# Minibinder variants against a flavodoxin domain-containing protein

The target is a flavodoxin domain-containing protein from unclassified Eubacteriales.

Target sequence: MKTAIIYASKHGSVKRCVDLLKERMLGQVDSINIHEHPNPDIREYDYLIIGGSIYHNKIQKEIATFCITNSEILITKTLGLFISSALMDINEFKNNFPTKLINICKAKENLGYELYIHDFSILEKIMLNFVPEEYLNNYGIKINKVEKLIYDMGINNI

Starting binder sequence: MSKKAVEIYEGLADVLITARANGNKEVDKAATDLLIEPFLYHQDGGTDFDEFEAYLDEVRELAAAA

Here is the predicted structure of the unmutated complex.
Amino acid sequence: MKTAIIYASKHGSVKRCVDLLKERMLGQVDSINIHEHPNPDIREYDYLIIGGSIYHNKIQKEIATFCITNSEILITKTLGLFISSALMDINEFKNNFPTKLINICKAKENLGYELYIHDFSILEKIMLNFVPEEYLNNYGIKINKVEKLIYDMGINNI
Amino acid sequence: MSKKAVEIYEGLADVLITARANGNKEVDKAATDLLIEPFLYHQDGGTDFDEFEAYLDEVRELAAAA
């Protein structure tokens, strides 16, 4: 059984989500950053997990394009979806993934997000003073949601 | 940091300061929500802030209508 995790991130919250998913799954798991590999061959995988960040109620363009372009093959797979989002909008999946993928997916979860303040510029650190503490304290990557996604996919876990 | 990213952060600061001074909670929330997303975008490796300029203009229109 082969699993691919499709994502678009360099060092951000989505990459952390992918790492947390990957370390909890048994079997062959390939993580594919479509920033680096925009057209991966997914024919060989039995399980696909696809996820990205939401900006202004829209998922990353690379992820949206991948889902549309590959929708016919994706509906033949065991599919899980995730988002990394600061906003809890019940329509985030419907608005950001093709309806056919939503209808057949086995899992869909908002895994949350993290901010890596150490890497921020001086201006970015100053701007954090405008963010209410509850935004910073209430956010984080949700390990229980990571585990729920793996469970709903029917993937053997560690 | 790019010149466009700086302009977006400075524009958000102006909107937030004004909204909070005026007690405009709708604009405050919209600007605060938008502020968090450039952080996430930047740490994910994003370099094209043109879309955030349009989003900031939407918040400015909301502020002007208040």

All structures and effects on binding described here are computed predictions, not measurements.

Variant 1. A13I+E37D+L40A is made on the starting binder, the first parent sequence. Binder A13 in helix 1 touches target M127 and F130. In helix 2, E37 meets target Y55 and the H56 backbone, while L40 rests on target Y113 and L115. Predicted affinity decreases, and the swaps are dropped. I13 and D37 keep their partners, but A40 touches only target Y55. Lost leucine packing is the likeliest cause, although it is not isolated here.

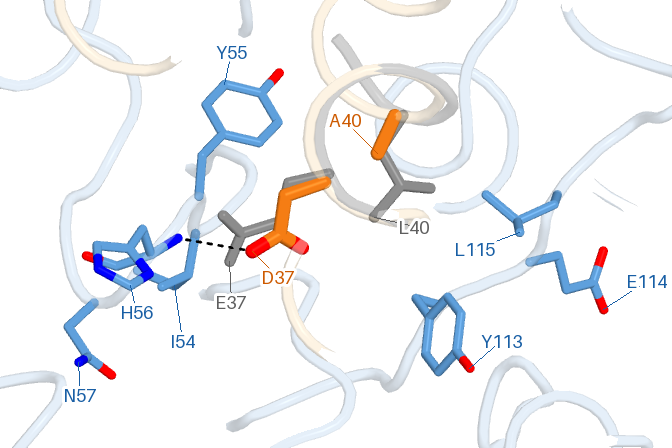
E37D and L40A near target Y55, H56, Y113 and L115, with old side chains gray, new ones orange and target residues blue. These views use one predicted model apiece and draw its polar contacts as dashes; a bond that most other predictions lack is treated as absent in the text.

Variant 2. In L12F+K29S+F39L, binder L12 and K29 start without lasting target contacts, while F39 in helix 2 lies against target F120, E124, M127 and L128. Predicted binding is improved, and this becomes the parent sequence. L39 retains target F120 and E124, F12 grazes target M127, and S29 stays clear. Binder D44 gains hydrogen bonds to the target backbone at K10 and G12. The smaller leucine may let helix 2 settle better, but no single swap can be credited.

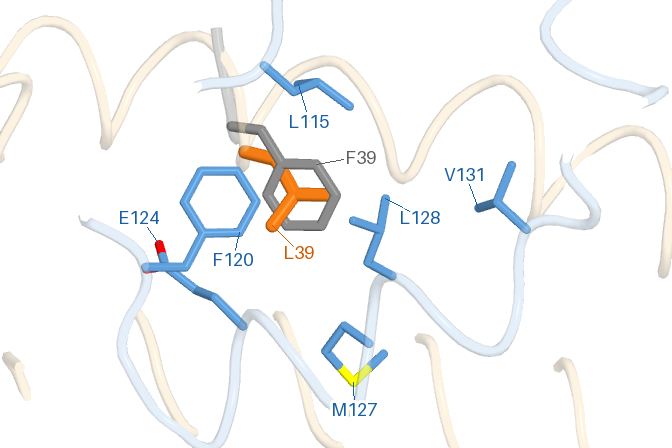
F39L among target F120, E124, M127 and L128.

Variant 3. L40W replaces the binder leucine that sits on target Y113 and L115. The variant ranks worse, so L40 stays. Tryptophan keeps Y113 and reaches target Y55, S84, S85 and A86, but leaves L115. The large ring probably fits the leucine's site poorly, and touching more of the target does not compensate.

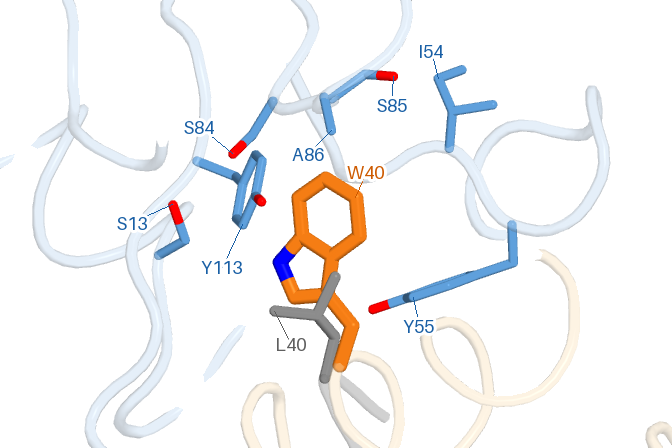
L40W beside target Y55, S84, S85, A86 and Y113.

Variant 4. R20M changes a helix 1 arginine that leans on target F130 and hydrogen-bonds to its backbone. Predicted affinity falls sharply, and the swap is discarded. The binder can no longer be placed reliably on the target. Methionine is also long and flexible but has no side-chain donor, which suggests that the hydrogen bond helps anchor this helix.

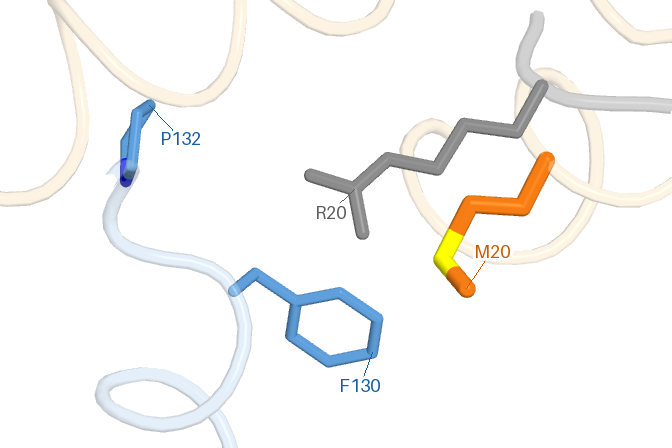
R20M next to target F130 and P132.

Variant 5. V6L+I36F alters binder V6, which touches target L123 from helix 1, and I36, which touches target V131 from helix 2. The result is expected to be a weaker binder and is not kept. F36 adds target Y113 and L115, but L6 loses its contact, and binder M1, Y9 and A13 each give up some packing. Extra bulk at either site may ease helix 1 away from the target.

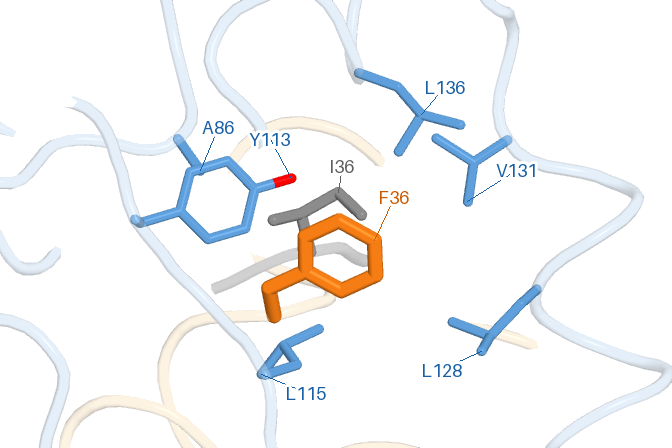
I36F surrounded by target Y113, L115, L128 and V131.

Variant 6. L39F+L40Y+Y41K changes consecutive helix 2 residues: L39 contacts target F120 and E124, L40 contacts target Y113 and L115, and Y41 contacts target Y55. Predicted binding is greatly reduced, and the parent sequence stands. No trustworthy bound arrangement emerges. Since the starting binder docked with F39, crowding at position 40 or replacing a ring with a charge at 41 is the more likely problem.

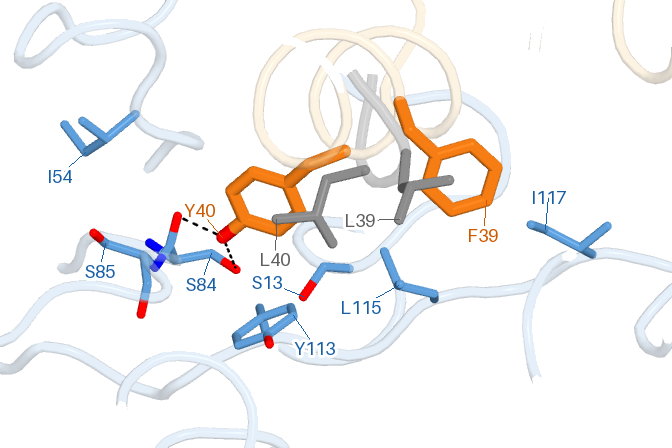
L40Y and L39F near target I54, S84, Y113 and L115.

Variant 7. Y9A+L16F+R20I falls entirely within helix 1. Binder Y9 lies across target L123, E124 and M127 and hydrogen-bonds to E124, while binder L16 and R20 engage target F130. This variant ranks far worse and is set aside. Its position on the target is too uncertain to assign contacts. Losing R20 may be enough, as in variant 4, and removing the tyrosine probably adds to the cost.

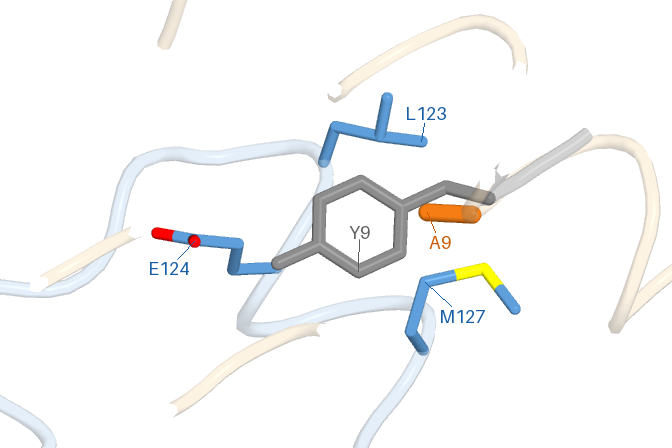
Y9A with target L123, E124 and M127, the variant superimposed on the earlier design's pose.

Variant 8. A13Y+L35Y+L39P replaces binder A13 (on target M127 and F130), L35 (on target M127) and L39 (on target F120 and E124). There is a large decrease in predicted affinity, so none is retained. Y35 hydrogen-bonds to the target M127 backbone and reaches target V131 and P132, but the binder shifts and its M1, V6 and Y9 all leave target L123. Proline may distort helix 2, and the tyrosines may be too bulky.

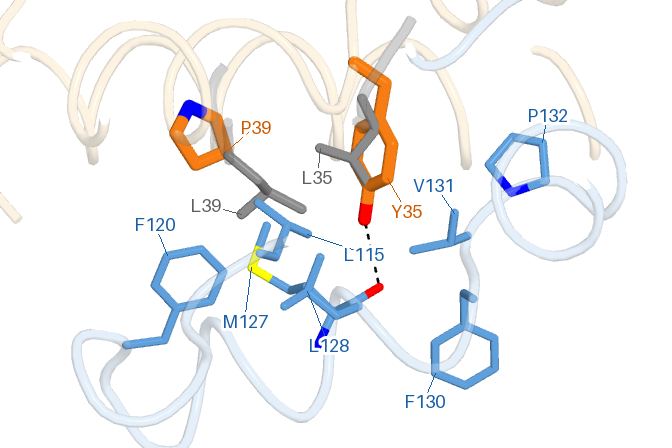
L35Y and L39P facing target F120, M127, V131 and P132.

Variant 9. G23K changes a binder loop glycine that has no persistent contact with the target. Predicted affinity rises, and K23 joins the parent sequence. The lysine also stays off the target, although binder S29 now meets target Y135 and binder L35 regains target V131. An indirect effect on the seating of helix 2 is possible, but the contacts do not establish a cause.

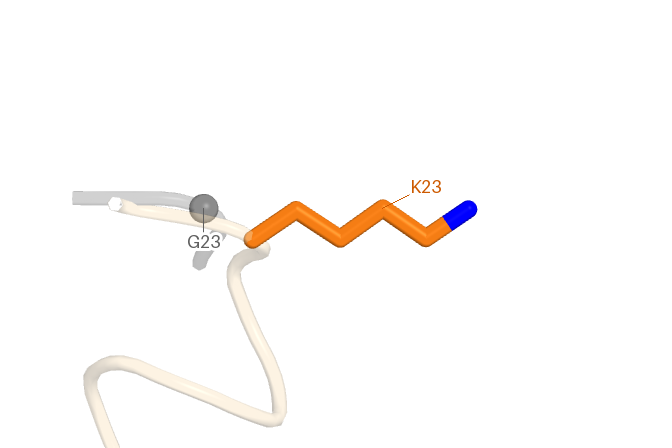
G23K on the binder, with no target residue near enough to draw.

Variant 10. L16Q swaps the helix 1 leucine that rests against target F130. The variant is expected to be a much weaker binder, and L16 is kept. Glutamine still touches F130 and even hydrogen-bonds to its backbone, but binder V6 and Y9 lose target L123. The aromatic ring probably prefers a nonpolar neighbor, and the new bond seems not to repay the disturbance along helix 1.

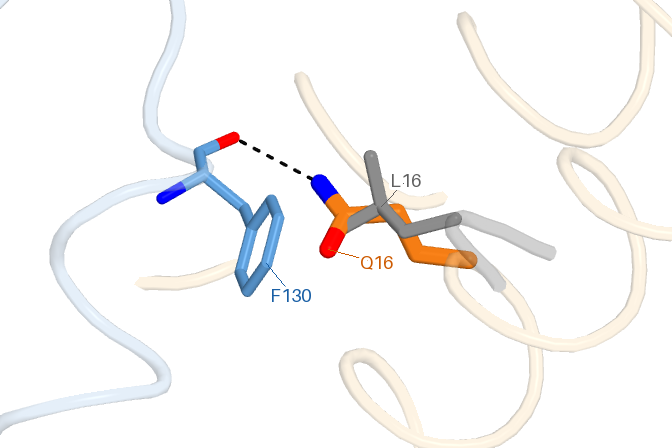
L16Q against target F130.

Variant 11. In M1P+Y9F+A54N, binder M1 and Y9 both start on target L123 and E124, with Y9 also touching M127 and hydrogen-bonding to E124. Binder A54 in helix 3 only brushes target H56. Predicted affinity falls steeply, leaving the parent sequence in place. N54 settles against H56, but neither P1 nor F9 contacts target E124. Loss of the tyrosine hydroxyl is a plausible cause, though the other swaps may contribute.

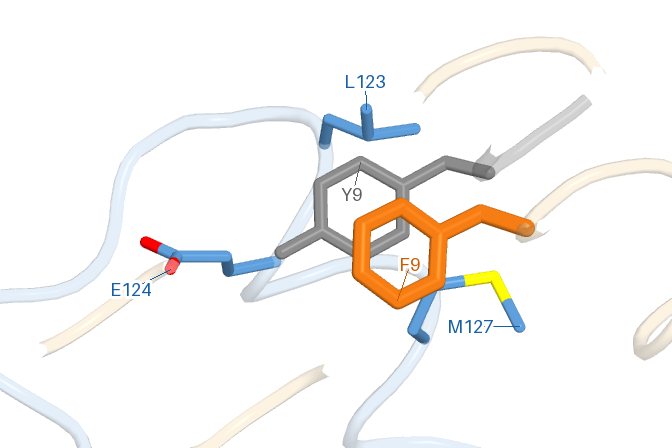
Y9F alongside target L123, E124 and M127.

Variant 12. I8V shortens a helix 1 residue that has no regular partner on the target. The variant ranks better and is carried forward. Valine makes no lasting contact either. Elsewhere, binder Q43 gains a backbone hydrogen bond to target H11, binder E51 a salt bridge to target K58, and binder F52 packing against target Y55. The binder's helices may have adjusted against one another, but no direct contact explains the gain.

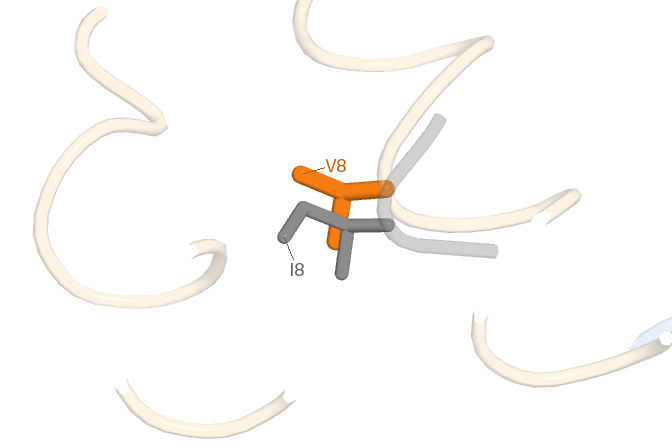
I8V on the binder, with the target too distant to appear.

Variant 13. R20M+T32Q+Y55W spans the binder's helices. R20 holds target F130, T32 touches target V131 and Y135, and binder Y55 lies on target H56 while hydrogen-bonding to the backbone of target Y55 and H56. Predicted binding is strongly reduced, and the swaps are dropped. M20 disengages, Q32 moves to target P132, and W55 packs and hydrogen-bonds with target H56. Given variant 4, R20M could account for much of the decline.

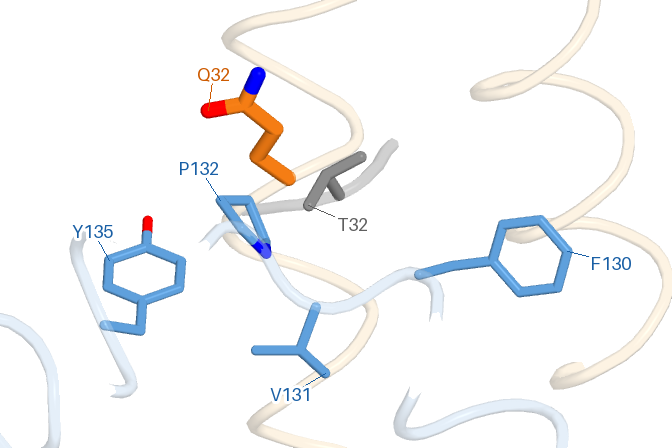
T32Q near target F130, V131, P132 and Y135.

Variant 14. Y55F removes the hydroxyl from the binder's helix 3 tyrosine, which touches target H56 and bonds to the target backbone at Y55 and H56. Predicted affinity decreases, so tyrosine remains. Phenylalanine preserves the ring packing but not the hydrogen bonds. With no other contact changing, the hydroxyl appears to be useful against this target loop.

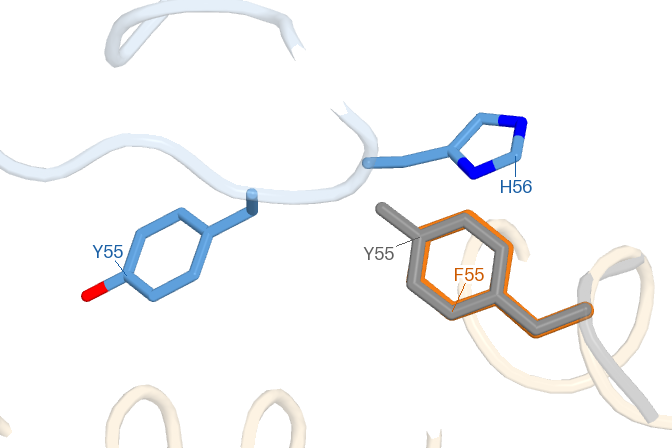
Binder swap Y55F beside target Y55 and H56.

Variant 15. Y9L+T32I+Y55F replaces binder Y9 (on target L123, E124 and M127), T32 (on target V131 and Y135) and Y55 (on the target's H56 loop). It ranks far worse and is discarded. L9 keeps only target M127, I32 trades target V131 for L87, and F55 again lacks the backbone bonds. The decline exceeds that of Y55F alone, possibly because position 9 also loses its hydrogen bond and much of its packing.

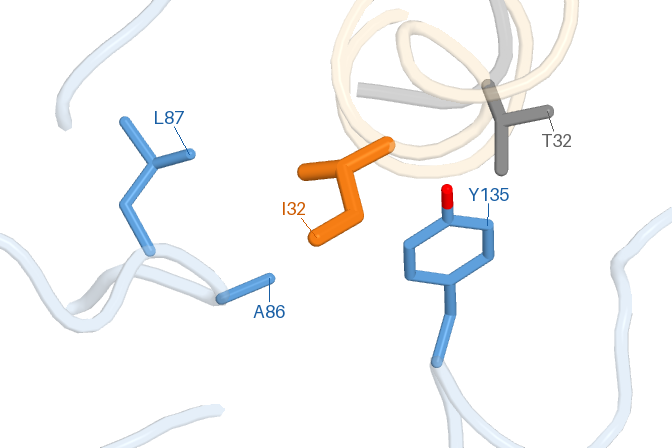
T32I with target A86, L87 and Y135, the old binder superimposed on the new pose.

Variant 16. I36W changes the helix 2 isoleucine, which now contacts target Y113, V131 and L136. Predicted affinity decreases greatly, and the swap is not adopted. Tryptophan gains target L115 and Y135 while leaving L136. Binder T32 and L35 lose target V131, and binder L39 loses target F120. The rigid ring probably displaces its neighbors, in line with the variant containing I36F.

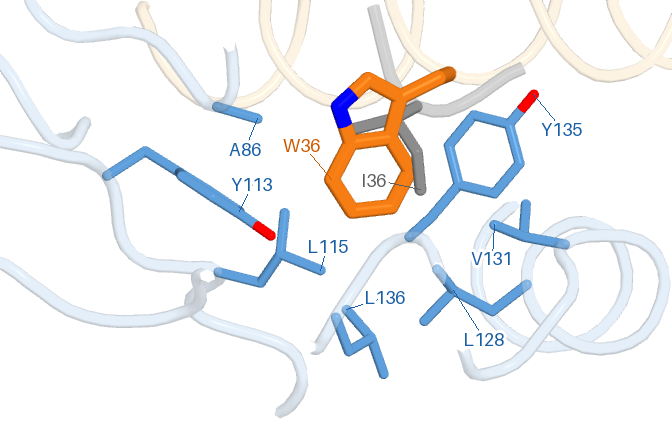
I36W among target Y113, L115, V131, Y135 and L136.

Variant 17. I36M+P38V changes that same isoleucine, on target Y113, V131 and L136, together with a helix 2 proline that lacks a stable target contact. Predicted affinity increases, and both swaps enter the parent sequence. M36 keeps target Y113 and V131, V38 stays off the target, and binder D33 gains packing on target L87 and a hydrogen bond to target Y135. Flexible methionine may fit where rings do not, and removing proline may steady the helix; these effects cannot be separated.

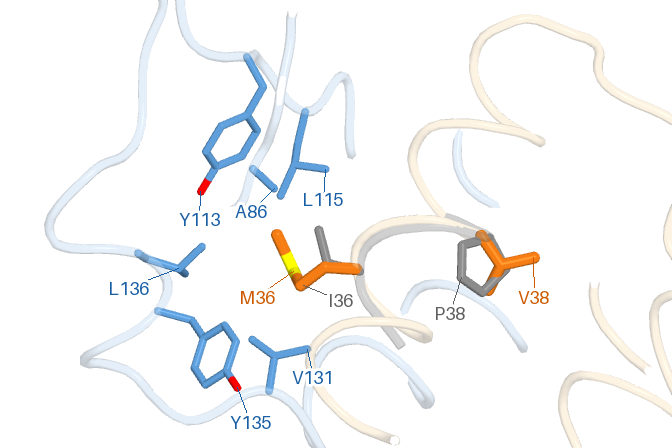
I36M and P38V with target Y113, L115, V131 and Y135.

Variant 18. D33Y replaces the helix 2 aspartate that touches target L87 and Y135 and hydrogen-bonds to the latter. Predicted binding is essentially unchanged, and the parent sequence keeps D33. Tyrosine touches the same residues without the hydrogen bond, so ring packing may roughly offset its loss.

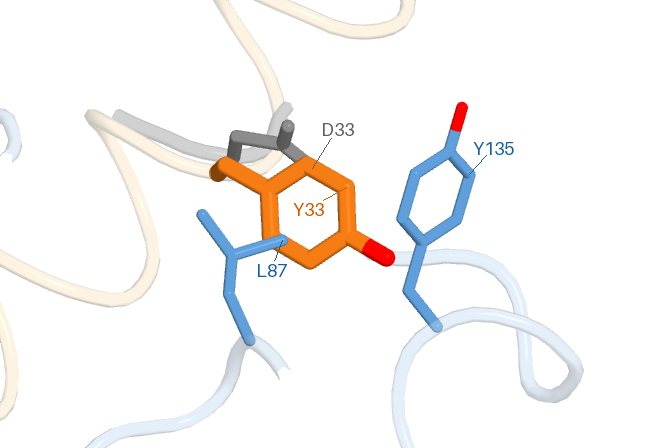
D33Y next to target L87 and Y135.

The best design overall is variant 17, which carries I8V+L12F+G23K+K29S+I36M+P38V+F39L. It ranks far better than the start, and its interface is predicted with confidence.

Final binder sequence: MSKKAVEVYEGFADVLITARANKNKEVDSAATDLLMEVLLYHQDGGTDFDEFEAYLDEVRELAAAA

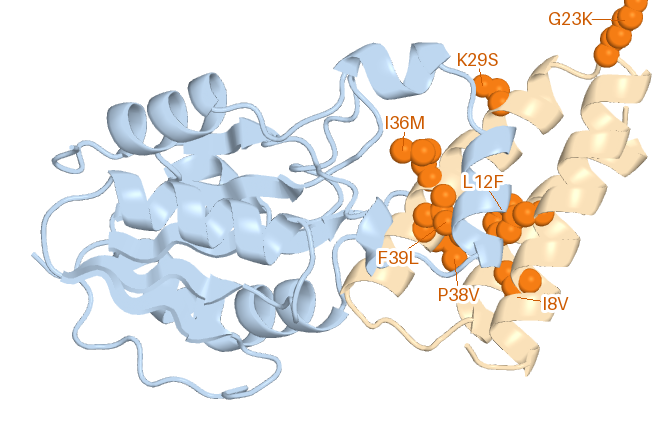
The final complex, with the target pale blue, the binder pale orange and side chains that differ from the start as orange spheres.

The predictions favor a binder that covers the target's nonpolar surface from F120 to Y135, along with Y113 and L115, and secures it with hydrogen bonds. On helix 1, this means tyrosine at 9 for target E124 and M127, nonpolar leucine at 16 for target F130, and arginine at 20 for the F130 backbone. Single swaps support the choices at 16 and 20, whereas the case for Y9, and for small residues at 6 and 13, rests on combined swaps.

On helix 2, the predictions favor medium-sized, nonaromatic hydrophobic side chains: leucine at 35, 39 and 40, and methionine or isoleucine at 36. Position 33 accepts aspartate or tyrosine. Binder H42 hydrogen-bonds to target E124, Q43 to the target backbone at E114 and Y116, and D44 to the target's S9–G12 loop, although none of these binder residues is varied. On helix 3, tyrosine is preferred to phenylalanine at 55, even though the final model shows only its packing on target H56.

Changes to avoid, on this computed evidence, are aromatic rings at binder positions 36 and 40, glutamine at 16, loss of the donor at 20 and probably at 9, and probably proline at 39. Positions outside the interface also deserve attention, since V8 and K23 each improve predicted binding without a lasting target contact.